Side-chain swaps in a nanobody designed against ribosomal silencing factor RsfS

The target is ribosomal silencing factor RsfS from the Terrabacteria group: MSNQAKEMAQKIAEWIDEKKGKDIDVLNIENLSTIADYFVLASGTSTTQVQAIADHIEEKAEKFEEFSLLRKEGYREGRWILLDFNEVIVHVFHEEERDFYKLERLWQDAKNINLKRD

The starting nanobody, numbered sequentially rather than by an antibody scheme, is: EVQLVESGGGLVQPGGSLRLSCAASGVTSDALIMGWFRQAPGKGREFVATHLQIGRPERTNYADSVKGRFTISRDNAGNSVYLQMNSLRAEDTAVYYCLFRDLVSLSRGSLGDYWGQGTQVTVSS

Predicted structure:
């Protein structure tokens, strides 16, 4: 279960990178939250790119049995899109949204696993 | 429905202190961004402080202009956030807004932030 979630999160990070997503982070929240095992975070530079990243993740995920998209939020505005794959929740931000709330520093100050995607 | 109720604003002399409170109801997530922003007359809304709730320890961030003077915190129940404001200055005069963002569910409302109504802080001699 947790090993599968980690592999799912790593695949999602790769798919985001294929669409030139920025500031990709994989956060292990296993045992920190009852909601999910991993968050995957990324940014796009335009609402169109944010939507394109989300579309790409969905398209790639369809090819794998373990990926079941439960819900998608925020797609229409393209400023903060959430994709819920149950054990893994993906957040794709427009970079202006991420900067306005100073979210970048919050993630970098956390005790989270920085996976080898750097 | 998420509801945010702010309190603790008021009139205070320079160098004084105030403690703002924001009580949230209807929150069902344990993965939240909570924060404080402010808007002074003639200016846009600006960042003051944030607290990221994903397990522990606390993850906080502050605007440079308030660092060392303001402290964001929350109660153990997790549904209230506080802003302790010390060594207040005239430039801290603003309407202060509480922010909640649910990192798990964006479906309530427009998928954006939940904001309180604002509470006035006035620092005047």
């Amino acid at each position: 279960m947790s090993n599968q979630a980690k592999e799912m999160a790593q695949k999602i990070a790769e798919w985001i990178d294929e669409k030139k997503g920025k500031d990709i982070d994989v956060l292990n929240i296993e045992n920190l939250s009852t909601i999910a095992d991993y968050f995957v975070l990324a940014s796009g530079t335009s609402t169109t790119q944010v939507q394109a990243i989300a579309d790409h993740i969905e398209e790639k995920a369809e090819k794998f049995e373990e990926f079941s998209l439960l819900r998608k939020e925020g797609y229409r505005e393209g400023r903060w899109i959430l994709l819920d794959f149950n054990e893994v929740i993906v957040h794709v931000f427009h970079e202006e949204e991420r900067d306005f709330y100073k979210l970048e520093r919050l993630w970098q100050d956390a005790k989270n696993i920085n996976l080898k995607r750097d | 429905e998420v509801q945010l109720v702010e309190s603790g604003g008021g009139l205070v002399q320079p160098g004084g202190s105030l403690r703002l409170s924001c009580a949230a109801s209807g929150v069902t997530s344990d993965a939240l961004i909570m924060g404080w922003f402010r808007q002074a007359p003639g200016k846009g809304r600006e960042f003051v402080a944030t607290h990221l709730q994903i397990g522990r320890p606390e993850r906080t961030n502050y605007a440079d202009s308030v660092k060392g003077r303001f402290t964001i915190s929350r109660d153990n129940a997790g549904n209230s956030v506080y802003l302790q404001m010390n060594s207040l200055r005239a430039e801290d005069t603003a309407v202060y807004y509480c922010l909640f963002r649910d990192l798990v569910s964006l479906s309530r409302g427009s998928l954006g932030d939940y904001w309180g109504q604002g509470t006035q802080v006035t620092v005047s001699s």

All structures and binding outcomes here are computer predictions, not measurements.

The first candidate makes two swaps in the starting binder, I54→T in CDR2 and L111→I in CDR3. The starting design has no reliable placement on the target, so neither old residue has assignable contacts. In this variant, the predicted bond with the target is weaker than in the starting design, which remains the running best. The variant's placement is also uncertain, so contacts cannot explain the loss.

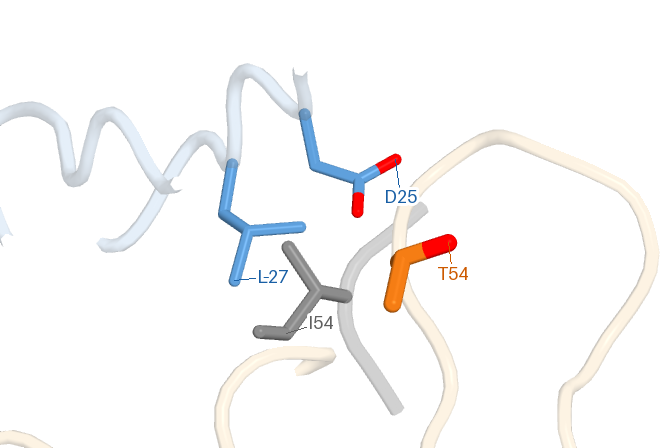
Binder swap I54→T near target D25 and L27, with the old binder laid onto the new pose, the old side chain in gray, the new one in orange and target residues in blue. In every panel, a dashed line is a polar contact in that particular model; the text counts only contacts that most of the models share.

The next candidate carries A31→L in CDR1, enlarging a binder alanine whose contacts are likewise unknown. With this swap in place, the binder is predicted to bind the target worse. Its position remains unresolved, and no structural reason can be given.

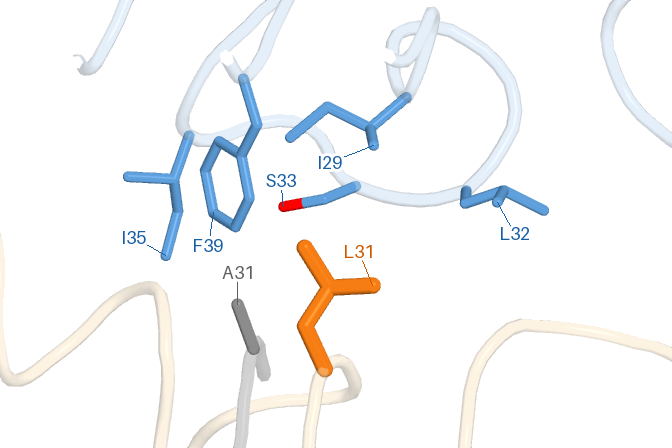
Binder swap A31→L with target I29, L32, S33, I35 and F39.

The swap P57→F replaces a proline in the binder's CDR2, again with no known contacts. For this variant, predicted affinity for the target rises relative to the running best. The binder now takes a credible pose, with F57 lying against target L32, D109, A110 and I113. The aromatic ring probably anchors CDR2 on this largely nonpolar patch, although removing proline may also free the backbone to fit. P57→F is carried forward.

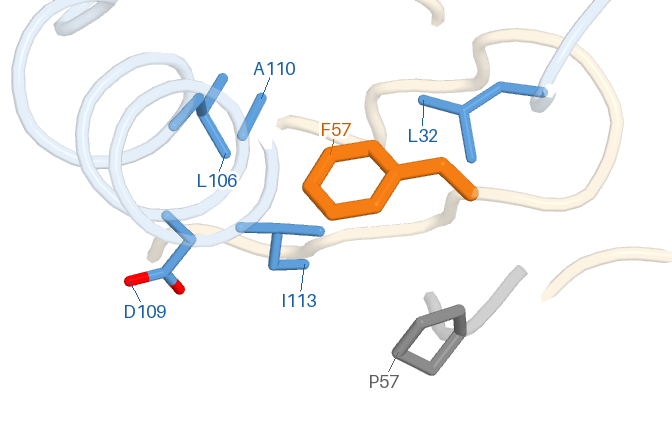
Binder swap P57→F with target L32, L106, D109, A110 and I113.

Also in CDR2, G55→D puts an acidic side chain on a binder glycine that only grazes target L32. Carrying it, the binder is impaired in predicted binding relative to the running best. The pose is no longer well defined. Glycine may allow a backbone turn or a close approach that a residue with a side chain cannot.

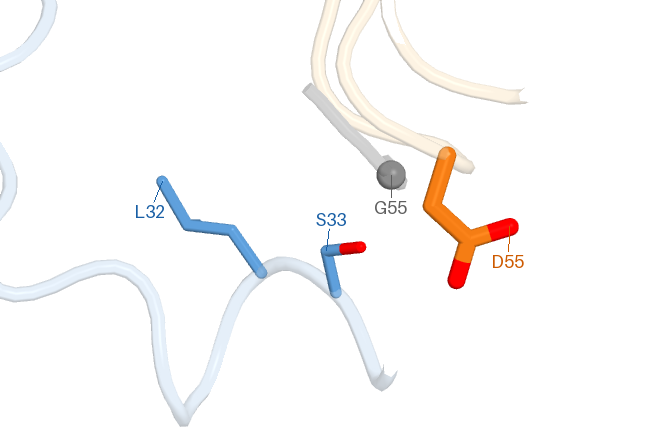
Binder swap G55→D beside target L32 and S33.

The next candidate pairs L103→T with L111→Y in CDR3. Binder L103 rests against target F39, W80 and H91, and its backbone hydrogen-bonds to that histidine, while binder L111 touches target L82. In this variant, the modelled bond with the target is much weaker than in the running best. No dependable pose remains. Threonine is plausibly too short and polar to cover the aromatic cluster, but the bulkier tyrosine could also contribute.

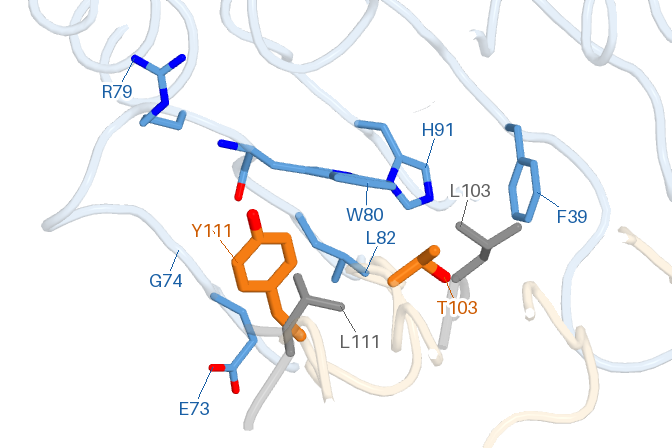
Binder swaps L103→T and L111→Y, overlaid on the earlier pose, with target F39, W80, L82 and H91.

Another candidate combines G55→T in CDR2 with L106→D in CDR3. Binder G55 lies at the edge of target L32, and binder L106 leans on target E73. With both swaps in place, the binder is expected to bind the target far worse. It cannot be placed with confidence. An aspartate beside target E73 would bring like charges together, and a branched threonine could strain the CDR2 loop, so either swap may be responsible.

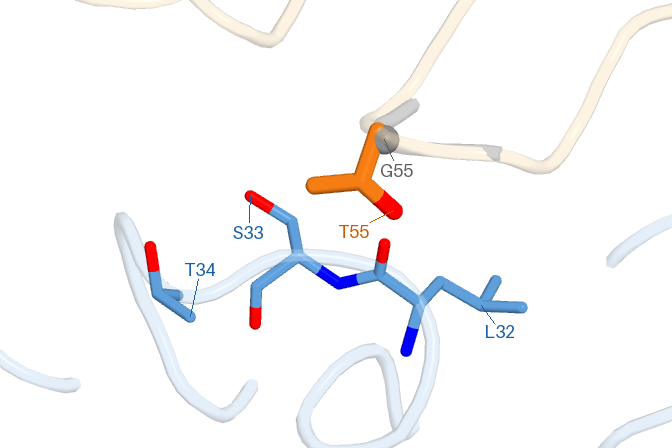
Binder swap G55→T, overlaid on the earlier pose, with target L32, S33 and T34.

The single swap L106→I changes the branching of the binder leucine that contacts target E73. For this variant, predicted affinity stays about level with the running best. The isoleucine keeps that contact and adds target L82, while binder L103 gains target W107. The position seems to tolerate a similar aliphatic side chain, but the added contacts bring no evident benefit. The swap is not kept.

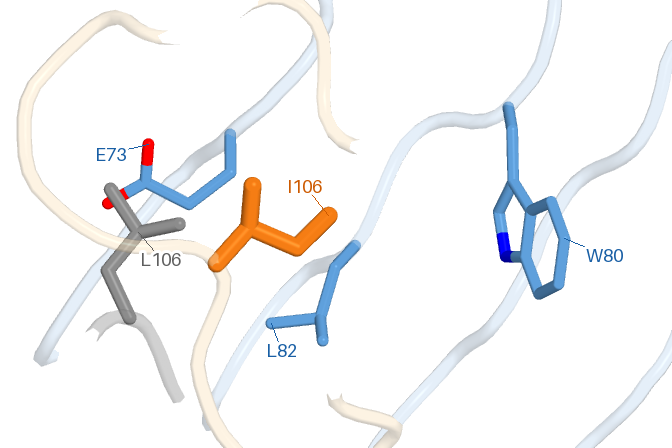
Binder swap L106→I with target E73, W80 and L82.

The next candidate joins G55→I to R101→V in CDR3. Whereas binder G55 only brushes target L32, binder R101 lies against target W80 and hydrogen-bonds to target Y101. Carrying both swaps, the binder is severely impaired in computed binding. Its new contacts cannot be assigned. Valine has neither the reach nor the hydrogen-bonding group of arginine, which may account for part of the loss. However, every candidate that replaces binder G55 has also fared worse, so the two effects cannot be separated.

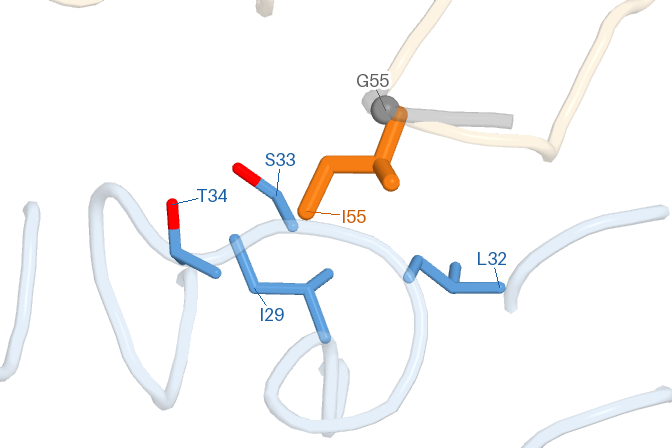
Binder swap G55→I, overlaid on the earlier pose, with target I29, L32, S33 and T34.

The swaps D30→E in CDR1 and L52→Y in CDR2 come together. Binder D30 hydrogen-bonds to target S33 and touches target I35, and binder L52 sits against the target's helical L106 and W107. In this variant, the predicted bond with the target is weaker than in the running best. The pose becomes uncertain. Glutamate keeps the charge but may overshoot the serine, and tyrosine may be too large for the space that leucine fills.

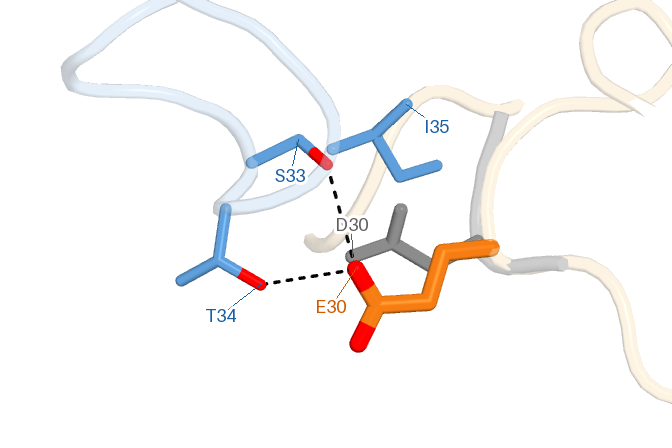
Binder swap D30→E with target S33, T34 and I35.

Two arginines enter CDR3 with S105→R and L111→R. Binder S105 makes only glancing contact with target R71 and L82, and binder L111 rests on that same leucine. With these swaps in place, the binder is predicted to bind the target about as well as the running best. Binder R105 forms a salt bridge with target E73 but lies close to target R71. Binder R111 similarly pairs with target E97 and touches target F100, but approaches target R79. Elsewhere, binder L103 gains target W107 and binder V104 loses target F39. Attraction and repulsion probably offset each other on this surface of mixed charge, and neither swap is kept.

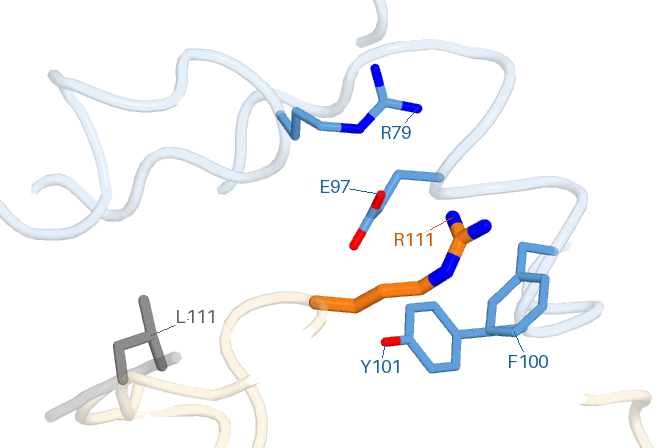
Binder swap L111→R with target R79, E97, F100 and Y101.

The next candidate carries D30→F in CDR1 and R56→S in CDR2. Binder D30 contacts target S33 and I35. Binder R56 hydrogen-bonds to the backbone of target N31 and lies along target L32, with which it also shares a backbone-to-backbone hydrogen bond. For this variant, predicted affinity falls sharply relative to the running best. No trustworthy pose emerges. Both swaps remove side-chain hydrogen bonds to the same target loop, which likely loosens the hold there, though their shares are unknown.

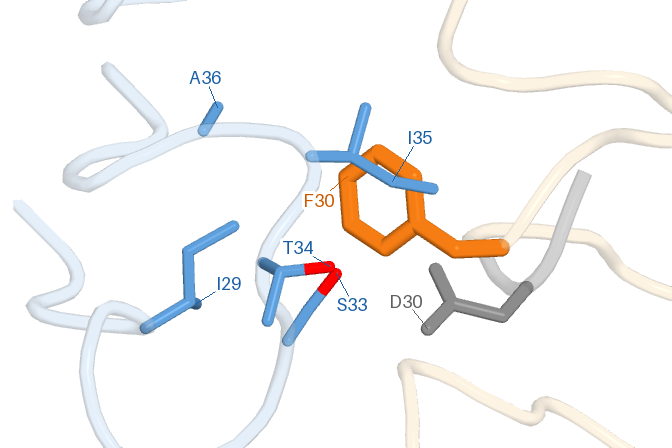
Binder swap D30→F, overlaid on the earlier pose, with target I29, S33, T34, I35 and A36.

Within CDR1, D30→E is now paired with I33→K. Binder D30 supplies the hydrogen bond to target S33, and binder I33 lightly touches target W80 and L103. Carrying this pair, the binder is greatly impaired in predicted binding. Its placement is unresolved. The loss exceeds that of the other D30→E candidate, which hints that lysine's charge is poorly tolerated beside these nonpolar target residues, but neither swap is tested alone.

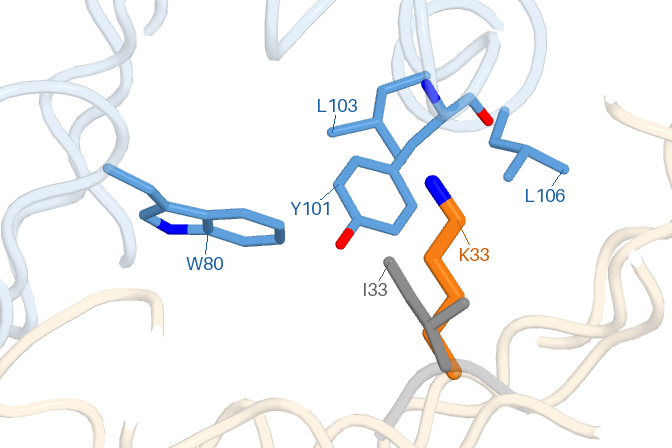
Binder swap I33→K, overlaid on the earlier pose, with target W80, Y101, L103 and L106.

The single swap L103→Q alters the binder's CDR3 leucine that meets target F39, W80 and H91. In this variant, the computed bond with the target is far weaker than in the running best. The binder loses its defined pose. Glutamine could in principle keep the backbone hydrogen bond to target H91, so the likely cause is a polar amide replacing a nonpolar side chain among aromatic rings. That reading also fits the earlier candidate containing L103→T.

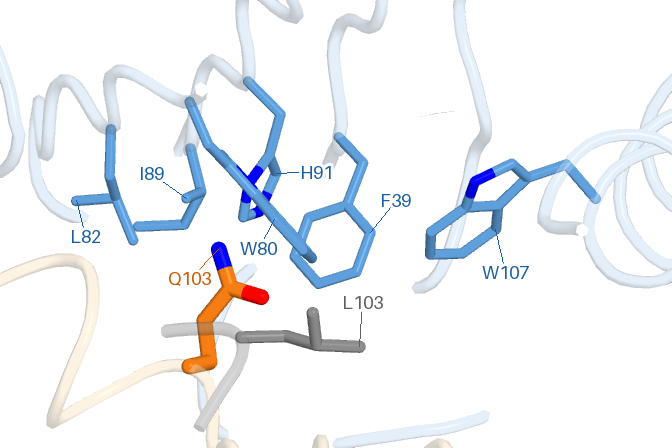
Binder swap L103→Q, overlaid on the earlier pose, with target F39, W80, L82, I89, H91 and W107.

The adjacent CDR3 positions change with V104→G and S105→V. Binder V104 sits against target I35, F39 and I89, while binder S105 skims target R71 and L82. With these swaps in place, the binder is predicted to bind the target better. The backbone of G104 hydrogen-bonds to target R71, and V105 just reaches target I35 and R71. Contacts also shift elsewhere: binder A31 settles on target I35, binder I33 closes on target L103, and binder T50 hydrogen-bonds to the backbone of target Y101. Binder R59 and N61 lose their packing against target D109 and R105, respectively. A smaller, more flexible residue at 104 may let the binder reseat itself, although the gain belongs to the pair. Both swaps are carried forward.

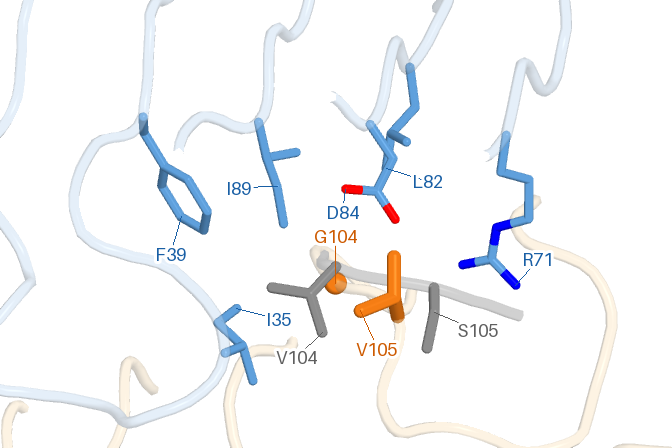
Binder swaps V104→G and S105→V with target I35, F39, R71, L82, D84 and I89.

The next candidate combines A31→L in CDR1 with I54→L in CDR2. In the running best, binder A31 touches target I35, and binder I54 contacts target I29, L32 and F39. For this variant, predicted affinity rises relative to the running best. Binder L31 reaches both target I35 and F39, binder L54 retains only target F39, and the binder's framework N61 gains a hydrogen bond to target R105. A31→L alone was unfavorable in the starting design, so its effect may depend on context. It might now cover nonpolar surface vacated by binder V104, or the gain might come from I54→L. Both swaps are kept.

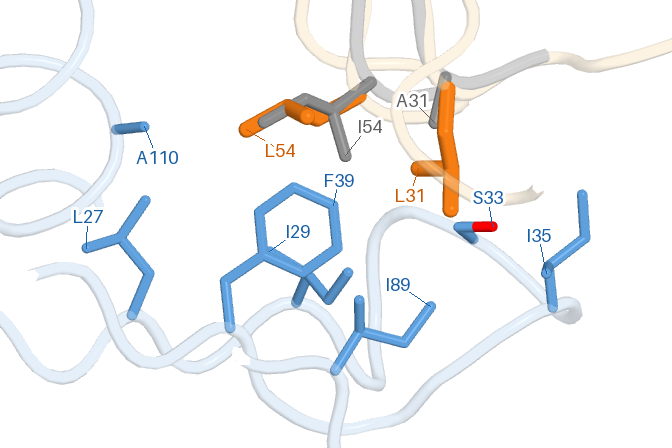
Binder swaps I54→L and A31→L with target L27, I29, S33, I35 and F39.

This last candidate is the best overall, carrying A31→L, I54→L, P57→F, V104→G and S105→V. Its predicted binding is far better than that of the starting design, and its interface is modelled with moderate confidence.

Its sequence is: EVQLVESGGGLVQPGGSLRLSCAASGVTSDLLIMGWFRQAPGKGREFVATHLQLGRFERTNYADSVKGRFTISRDNAGNSVYLQMNSLRAEDTAVYYCLFRDLGVLSRGSLGDYWGQGTQVTVSS

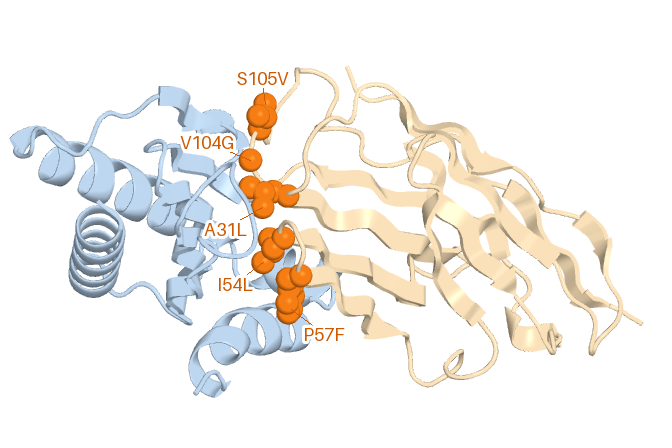
The whole final complex, with the target in pale blue, the binder in pale orange and the side chains that differ from the start as orange spheres.

For this target, the predictions favor a binder that covers nonpolar patches with hydrophobic side chains. Single swaps give the clearest support to an aromatic ring at binder position 57, against target L32, A110 and I113, and to leucine at binder position 103, among target F39, W80, H91 and W107. Aliphatic residues extend that cover, with binder L31 and L54 on target F39, binder I33 on target W80 and L103, and binder L52 on target L106 and W107. Binder F37, L99 and W115 together cover target F100 and Y101, though no swap tests them.

Around this core, and on the weaker evidence of paired swaps, the predictions favor keeping the hydrogen bonds from binder D30 and R56 to the target loop containing L32 and S33, and from binder R101 to target Y101. They also favor glycine at binder position 55, glycine with valine at 104 and 105, and either leucine or isoleucine at 106. They disfavor a polar side chain at binder position 103 and, less certainly, a charge at 33 or 106 or a larger ring at 52. Arginines at binder positions 105 and 111 bring no predicted gain together, probably because each new salt bridge comes with a like charge nearby.